Biochemist: The target is a ThiS family protein from Clostridia, and the binder is a nanobody.

Target: MNITVQLYPPLKFPDGAEYHQLEVKEGLSIGDLLKRLEAEGAFGDYSYQAVFAMVENDVAINDYILKAGQTVKILLRPAGG

Starting nanobody: QVQLVESGGGLVQAGGSLRLSCAASGSISDVYMRGWYRQAPGKERELVAAIIDTGRISYADSVKGRFTISRDNAKNTVYLQMNSLKPEDTAVYYCNFVGLYTDSGRLKLREYWGKGTPVTVSS

The two are predicted to dock like this:
């Protein structure tokens, strides 16, 4: 299935793009996606634990199962107050 | 509702400088990110510079050392100082604010975009 991943600054794909369309297995979780993106260098020096994902304008927890055609927005976690 | 108002664009010769400004016309709670994107005719929009709530700054490789982003939190304003301008910097520059807010205990994202300010760099 195809999903779109959008990275917010300072996160960026290694090619410098803001977003990519990815072919992924059905049943892929947000947690699996974040670990994959970390391994591909999308988070630079940040660990996948320092980011969060949003799907359909809600925070998606690590166990959330992605659906075909969804856009995943990934941001650095805001500073604690 | 909130409107973003860009200013400072125009025509400039290569090697020149421009300073872009962008101000929000209303209150934006919980601003997460402020940034500048640009789009040249026939090209996709690209990030130029962004500053997030922690103060961390990100630049496109093509503008590093030439452009400087800054902010004024009290005025909900973001600036872009553009030095050593090149013809390839010609584009429409868009201001972008990203807010993260809580609605009924759930975190939500809202994006605001300006209408853009044209920048033309002549050779």
């Amino acid at each position: 299935m195809n999903i779109t991943v959008q990275l917010y600054p300072p996160l960026k794909f290694p090619d410098g793009a803001e977003y990519h369309q990815l072919e992924v297995k059905e049943g892929l979780s947000i947690g699996d996606l974040l670990k994959r993106l970390e391994a591909e260098g999308a988070f630079g020096d940040y660990s996948y634990q320092a980011v969060f994902a949003m799907v359909e304008n809600d925070v998606a927890i690590n166990d959330y199962i992605l659906k075909a055609g969804q856009t995943v927005k990934i941001l650095l976690r805001p500073a604690g107050g | 509702q909130v409107q973003l108002v860009e200013s400072g664009g125009g025509l400039v010769q290569a090697g020149g400088s421009l300073r872009l400004s962008c101000a929000a016309s209303g209150s934006i709670s919980d601003v997460y990110m402020r940034g500048w994107y640009r789009q040249a005719p026939g090209k996709e929009r690209e990030l130029v510079a962004a500053i997030i709530d922690t103060g961390r700054i990100s630049y496109a490789d093509s503008v590093k050392g030439r452009f400087t982003i800054s902010r004024d939190n009290a005025k909900n304003t973001v600036y872009l100082q553009m030095n050593s301008l090149k013809p390839e910097d010609t584009a429409v520059y868009y201001c972008n604010f990203v807010g993260l807010y809580t609605d009924s205990g759930r975190l939500k994202l809202r994006e605001y975009w300006g209408k853009g300010t044209p920048v033309t760099v002549s050779s």

Structural biologist: All the structures and binding effects here are computed estimates, and none has been tested by experiment.

Biochemist: Numbering straight along each chain, the first mutant has Tyr32Asn in CDR1 and Leu109Lys in CDR3. What happens?

Structural biologist: Tyr32 rests on the target's Leu75 and Pro78 and hydrogen-bonds to its Leu76 backbone. Leu109 covers target Met54 and Leu75 and has a backbone hydrogen bond with Asn57. Predicted binding is greatly reduced, and the nanobody cannot be placed reliably. A charge on that hydrophobic patch is probably costly, though either replacement could contribute. The starting sequence remains the working design.

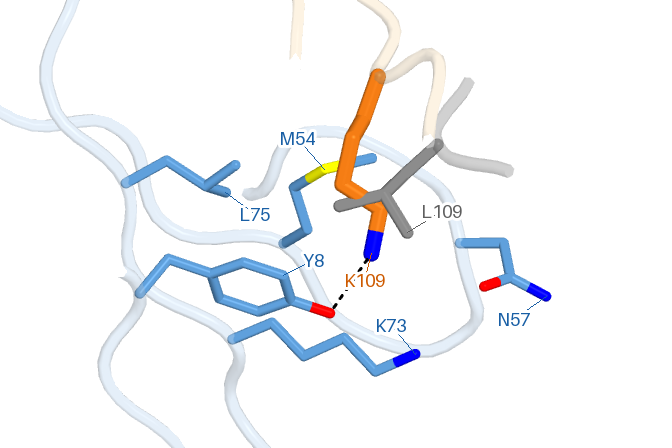
Leu109Lys, with the old side chain gray, the new one orange, and target residues including Met54 and Leu75 blue. Each close-up shows one of several predicted models, with close polar atoms joined by dashes; the text follows the consensus of the predictions, so the two can differ.

Biochemist: What about Leu100Arg, in CDR3?

Structural biologist: Leu100 lies against target Phe52 and Pro78. By the model, this mutant is far less likely to bind. With no dependable pose to inspect, I can only infer that a long, charged side chain suits this nonpolar surface poorly. Leucine stays.

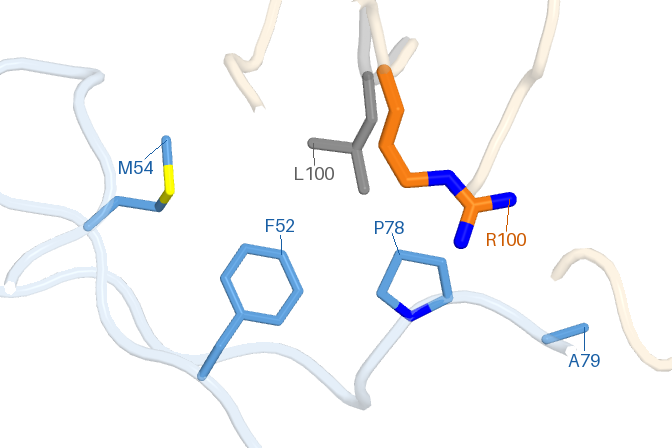
Leu100Arg beside target Phe52, Met54, Pro78 and Ala79.

Biochemist: And Arg56Trp in CDR2 with Leu107Val in CDR3?

Structural biologist: Arg56 touches target Pro10 and Tyr46, hydrogen-bonding to the latter, while Leu107 spans target Phe52 and Val59. Predicted affinity decreases sharply, so neither is kept. Tryptophan retains only Pro10 and valine only Val59. The salt bridges to target Glu18 and Lys12 also go, as does binder Lys108's hydrogen bond to target Asn57. Valine may be too short, or tryptophan's bulk may shift the interface.

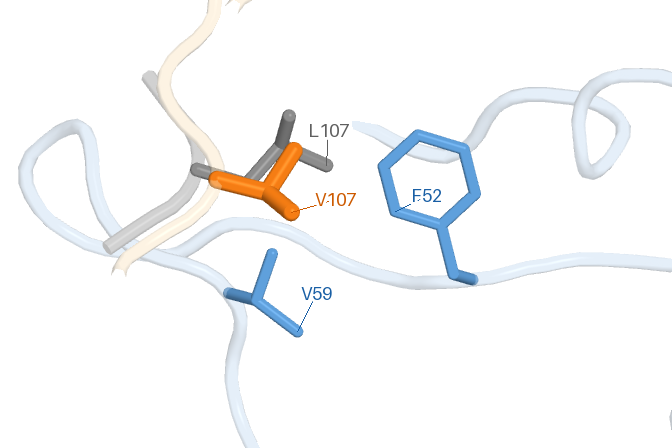
Leu107Val with target Phe52 and Val59.

Biochemist: How does Tyr32Asn fare alongside Met33Ile?

Structural biologist: Tyr32 holds the target's Leu75, Leu76 and Pro78, and neighboring Met33 meets target Pro9. Predicted binding is essentially unchanged, and the working design stands. Asn32 finds no lasting contact and binder Thr54 leaves target Ala79, but Ile33 reaches target Tyr8 as well as Pro9. A gain at one position may offset a loss at the other.

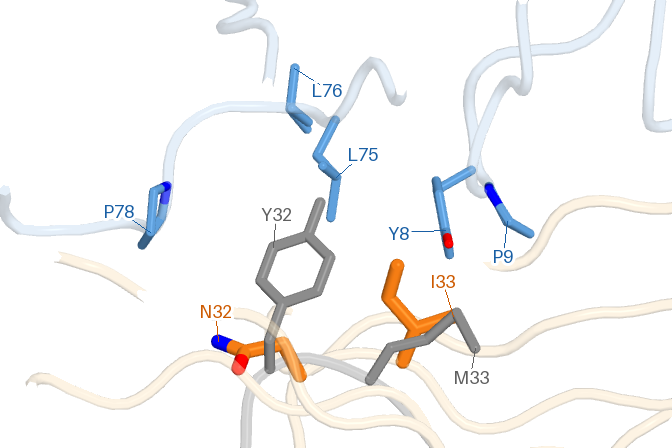
Tyr32Asn and Met33Ile near target Tyr8, Pro9, Leu75 and Pro78.

Biochemist: What do Ser58Met in CDR2 and Leu107Ser do together?

Structural biologist: Ser58 sits on target Pro10, and Leu107 on target Phe52 and Val59. The pair is predicted to be harmful and is dropped. Met58 adds target Pro9, while Ser107 is left with a backbone hydrogen bond to Val59. Some polar links vanish too, including binder Arg106's salt bridge to target Asp58. Losing leucine's hydrophobic cover plausibly outweighs anything methionine adds.

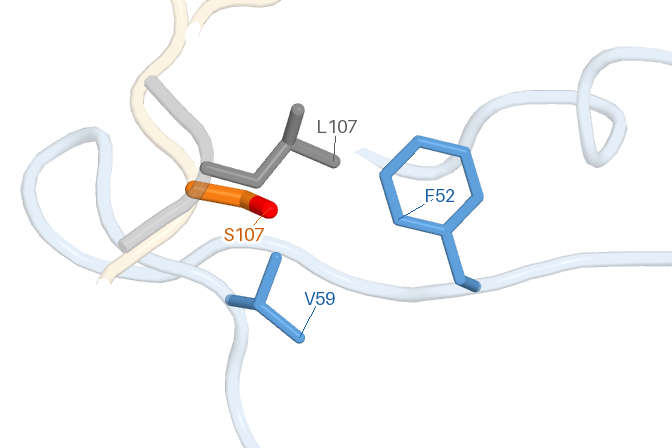
Leu107Ser next to target Phe52 and Val59.

Biochemist: And Arg56Ile with Ser58Asp?

Structural biologist: Both original residues touch target Pro10, and Arg56 also bonds to target Tyr46. Predicted affinity increases, making this the working design. Both new residues keep Pro10, although Tyr46 is released. The binder's new Asp58 forms a salt bridge with target Lys12, taking over from framework Asp61. It may be a better placed partner for that lysine, but isoleucine against the proline ring could also help.

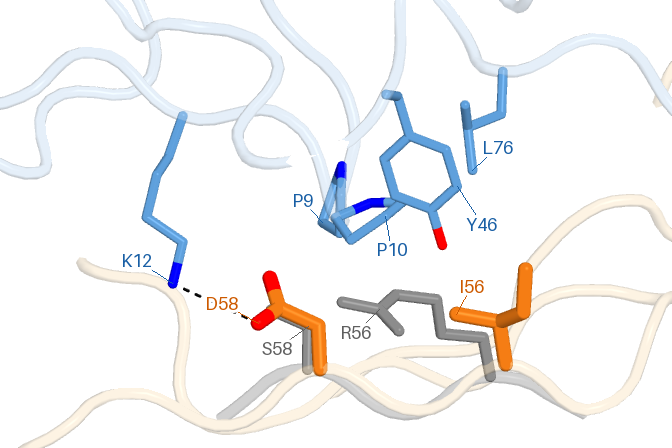
Arg56Ile and Ser58Asp among target Pro10, Lys12 and Tyr46.

Biochemist: On that background, what does Ile52Leu do?

Structural biologist: Ile52, in CDR2, also leans on target Pro10. Predicted binding is improved, and leucine joins the working design. It touches the same proline, so the contacts don't explain the gain. Perhaps branching farther from the backbone gives a more comfortable fit.

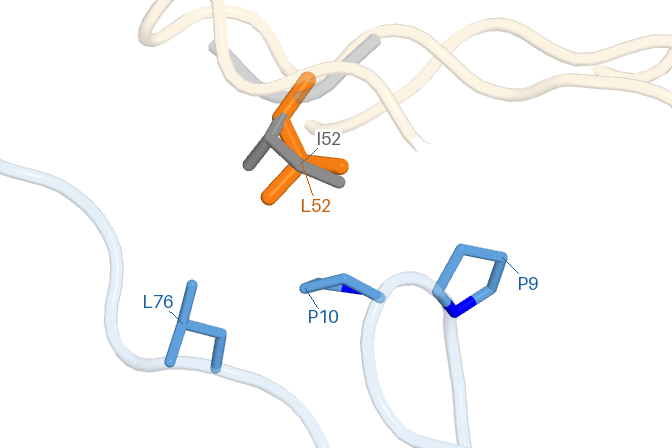
Ile52Leu beside target Pro9, Pro10 and Leu76.

Biochemist: How about Met33Tyr with Lys108Thr?

Structural biologist: Met33 contacts target Pro9. Lys108, in CDR3, lies along target Asn57, hydrogen-bonds to its backbone and pairs with target Asp58. The model makes this mutant much less likely to bind, and it is set aside. Tyr33 adds target Tyr8, but Thr108 has no stable partner, and binder Leu109 loses its backbone bond with Asn57. Threonine lacks lysine's reach and charge, a likely cost, though tyrosine might also crowd the site.

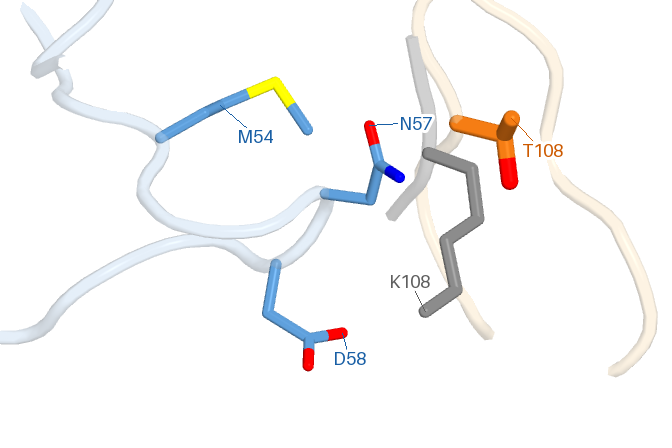
Lys108Thr with target Met54, Asn57 and Asp58.

Biochemist: And Met33Ile combined with Asp53Ser?

Structural biologist: Met33 is still on target Pro9, while Asp53 in CDR2 has no consistent target contact at this stage. The combination is predicted to be helpful, and both are carried forward. Ile33 settles on target Tyr8 instead, Ser53 stays free, and binder Tyr32 gains contact with target Pro78. Isoleucine against the aromatic ring may be responsible, but removing the aspartate's charge could matter too.

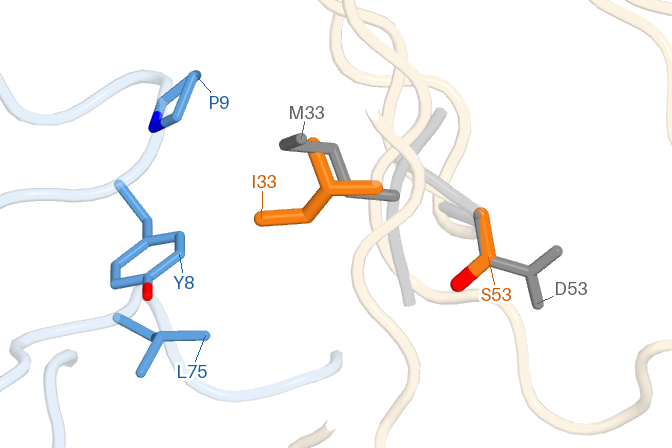
Met33Ile and Asp53Ser, shown with target Tyr8, Pro9 and Leu75.

Biochemist: What comes of Tyr32Phe plus Lys108Gln?

Structural biologist: Tyr32 bonds to the target's Leu76 backbone while touching Leu75 and Pro78, and Lys108 engages target Asn57 and Asp58. Predicted affinity decreases, so both originals stay. Phe32 preserves the nonpolar contacts but loses the hydrogen bond, and Gln108 merely grazes target Met54. The missing hydroxyl and the missing charge are both plausible causes, and this mutant cannot separate them.

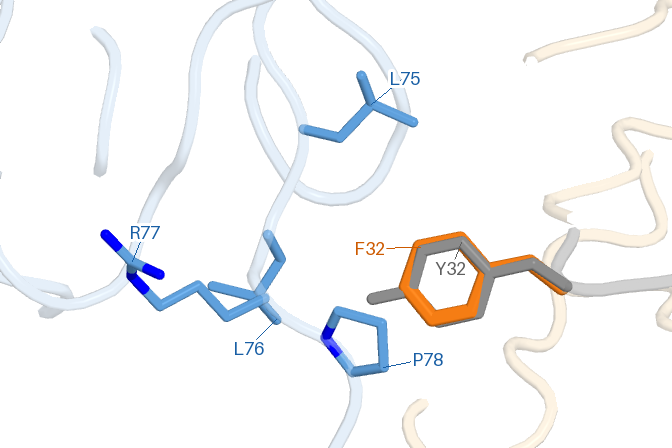
Tyr32Phe near target Leu75, Leu76 and Pro78.

Biochemist: What about Thr54His in CDR2 with Leu109Gln?

Structural biologist: Thr54 now touches target Pro78, and Leu109 sits over target Met54 and Leu75, bonded to Asn57. Predicted binding is strongly reduced, and the pair is discarded. His54 moves to target Ala79. Gln109 keeps Met54 and hydrogen-bonds to target Tyr8 and Lys73, but leaves Leu75, and both it and binder Lys108 let go of Asn57. The new bonds probably fail to repay those losses, though histidine may share the blame.

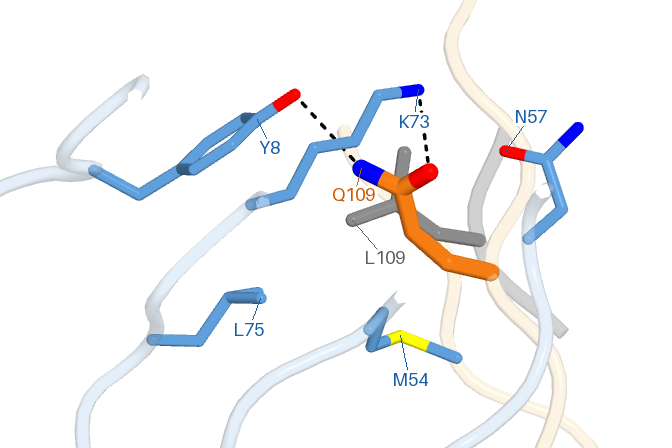
Leu109Gln amid target Tyr8, Met54, Asn57, Lys73 and Leu75.

Biochemist: How does Val98Ile, in CDR3, compare?

Structural biologist: Val98 rests against target Tyr8. The replacement is predicted to be harmless, with no clear benefit, so valine remains. Isoleucine meets the same tyrosine, suggesting there is room for one more carbon but little to gain from it.

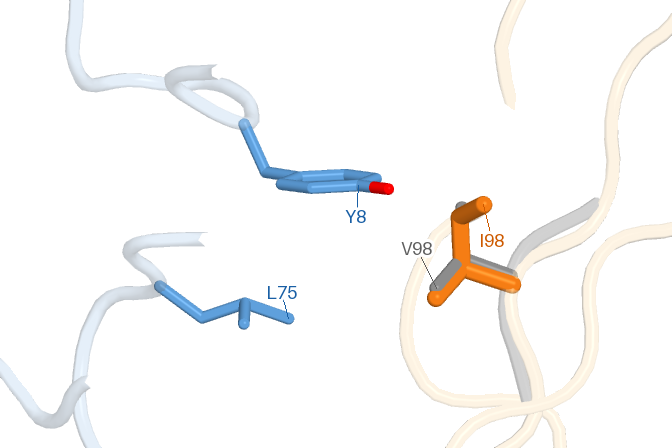
Val98Ile beside target Tyr8 and Leu75.

Biochemist: And Val98Ala together with Leu109Phe?

Structural biologist: Val98 has target Tyr8, and Leu109 has target Met54, Leu75 and Asn57. Predicted affinity decreases steeply, and neither is adopted. Ala98 loses touch with the target. Phe109 keeps leucine's partners and adds target Tyr8 and Lys73, yet binder Arg106 parts from target Asp58, Leu107 from target Phe52, and Lys108 from the Asn57 backbone. The ring may displace its own loop, while alanine may leave a gap. More contacts at one residue need not make a better interface.

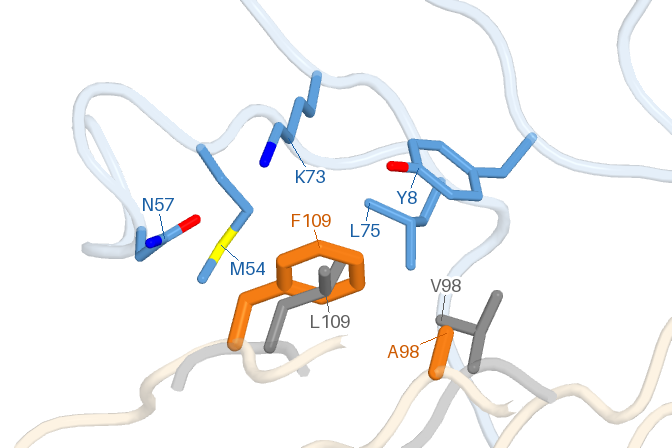
Val98Ala and Leu109Phe with target Tyr8, Met54, Asn57, Lys73 and Leu75.

Biochemist: What does Val98Trp do?

Structural biologist: Again the valine starts against target Tyr8. This one is predicted to be very harmful and is not kept. Tryptophan still touches Tyr8, but binder Glu111 loses its hydrogen bond to that residue. The links from binder Arg45 to target Glu18 and from Lys108 to the target's Asn57 backbone also break. The large indole probably pushes the surfaces out of alignment.

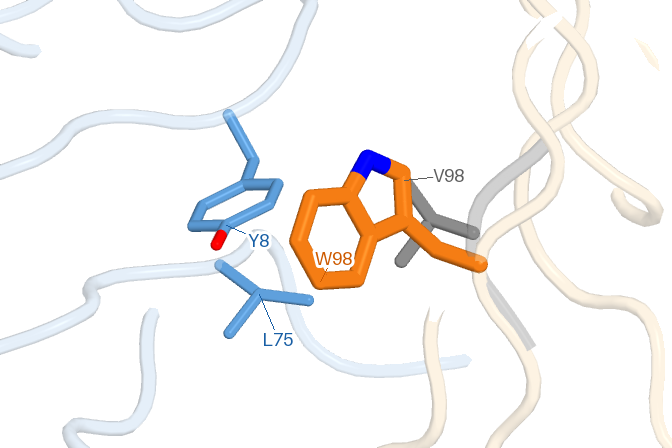
Val98Trp near target Tyr8 and Leu75.

Biochemist: And Leu109Ser by itself?

Structural biologist: Leucine covers target Met54 and Leu75, beside its bond with Asn57. The serine mutant is less likely to bind, by the model, so leucine stays. Ser109 touches Met54 and hydrogen-bonds to Asn57 but misses Leu75, and binder Lys108 detaches from Asn57. Together with the other replacements here, this suggests a need for a medium-sized hydrophobic side chain that leaves its neighbors in position.

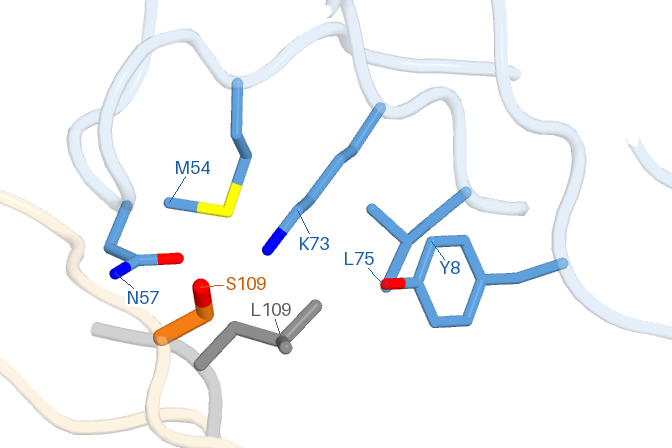
Leu109Ser with target Met54, Asn57 and Leu75.

Biochemist: What about Ile56Val with Leu107Ile?

Structural biologist: Ile56 lies on target Pro10, and Leu107 on target Phe52 and Val59. Predicted binding is about the same, leaving the working design as it is. Val56 keeps Pro10, and Ile107 keeps only Val59. That contact with Phe52 therefore seems dispensable, and its loss alone is unlikely to explain the earlier mutants with valine or serine at 107.

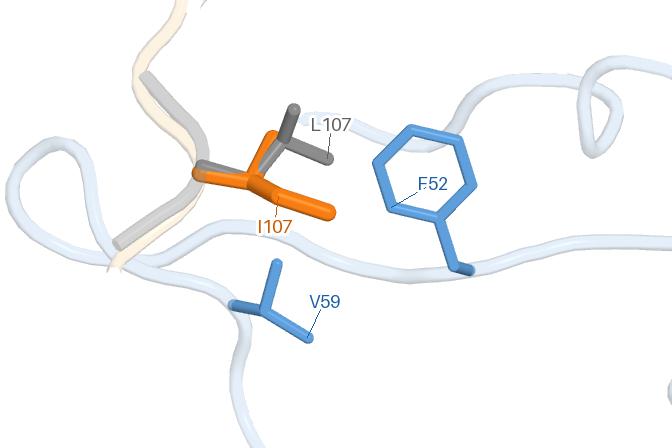
Leu107Ile beside target Phe52 and Val59.

Biochemist: Which design is best overall?

Structural biologist: The one carrying Met33Ile, Ile52Leu, Asp53Ser, Arg56Ile and Ser58Asp. Its predicted binding is greatly improved over the start, and its interface is modeled with confidence.

Final nanobody: QVQLVESGGGLVQAGGSLRLSCAASGSISDVYIRGWYRQAPGKERELVAAILSTGIIDYADSVKGRFTISRDNAKNTVYLQMNSLKPEDTAVYYCNFVGLYTDSGRLKLREYWGKGTPVTVSS

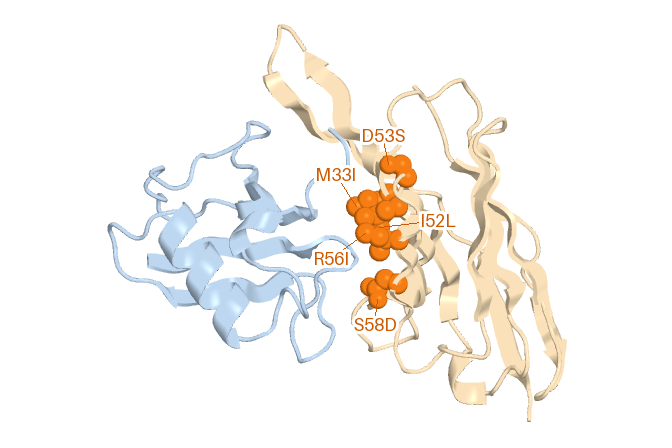
The final complex, with the target pale blue, the binder pale orange and side chains that differ from the start as orange spheres.

Biochemist: So what does this target want from a binder?

Structural biologist: The predictions favor moderately sized aliphatic side chains on its nonpolar surfaces. Around target Tyr8 and Pro10, that means Ile33, Leu52, and valine or isoleucine at 56 and 98, though only Leu52's benefit is seen in isolation. Across target Phe52, Met54, Val59 and Leu75, it means Leu100, Leu109, and leucine or isoleucine at 107.

They also favor well-placed polar partners: binder Asp58 for target Lys12, Arg45 for target Glu18, Arg106 and Lys108 for target Asp58, and Glu111 for target Tyr8 and Lys73. That support comes from contacts and paired replacements. Tyr32 supplies a bond to the target's Leu76 backbone, although one mutant does without it at no net predicted cost.

The predictions argue against arginine at 100, tryptophan at 98 and serine at 109, and less directly against charged, polar or aromatic alternatives to Leu109. Beware, too, of gaining a local contact while pulling Lys108 away from the target's Asn57 backbone, a loss that recurs in mutants with reduced predicted binding.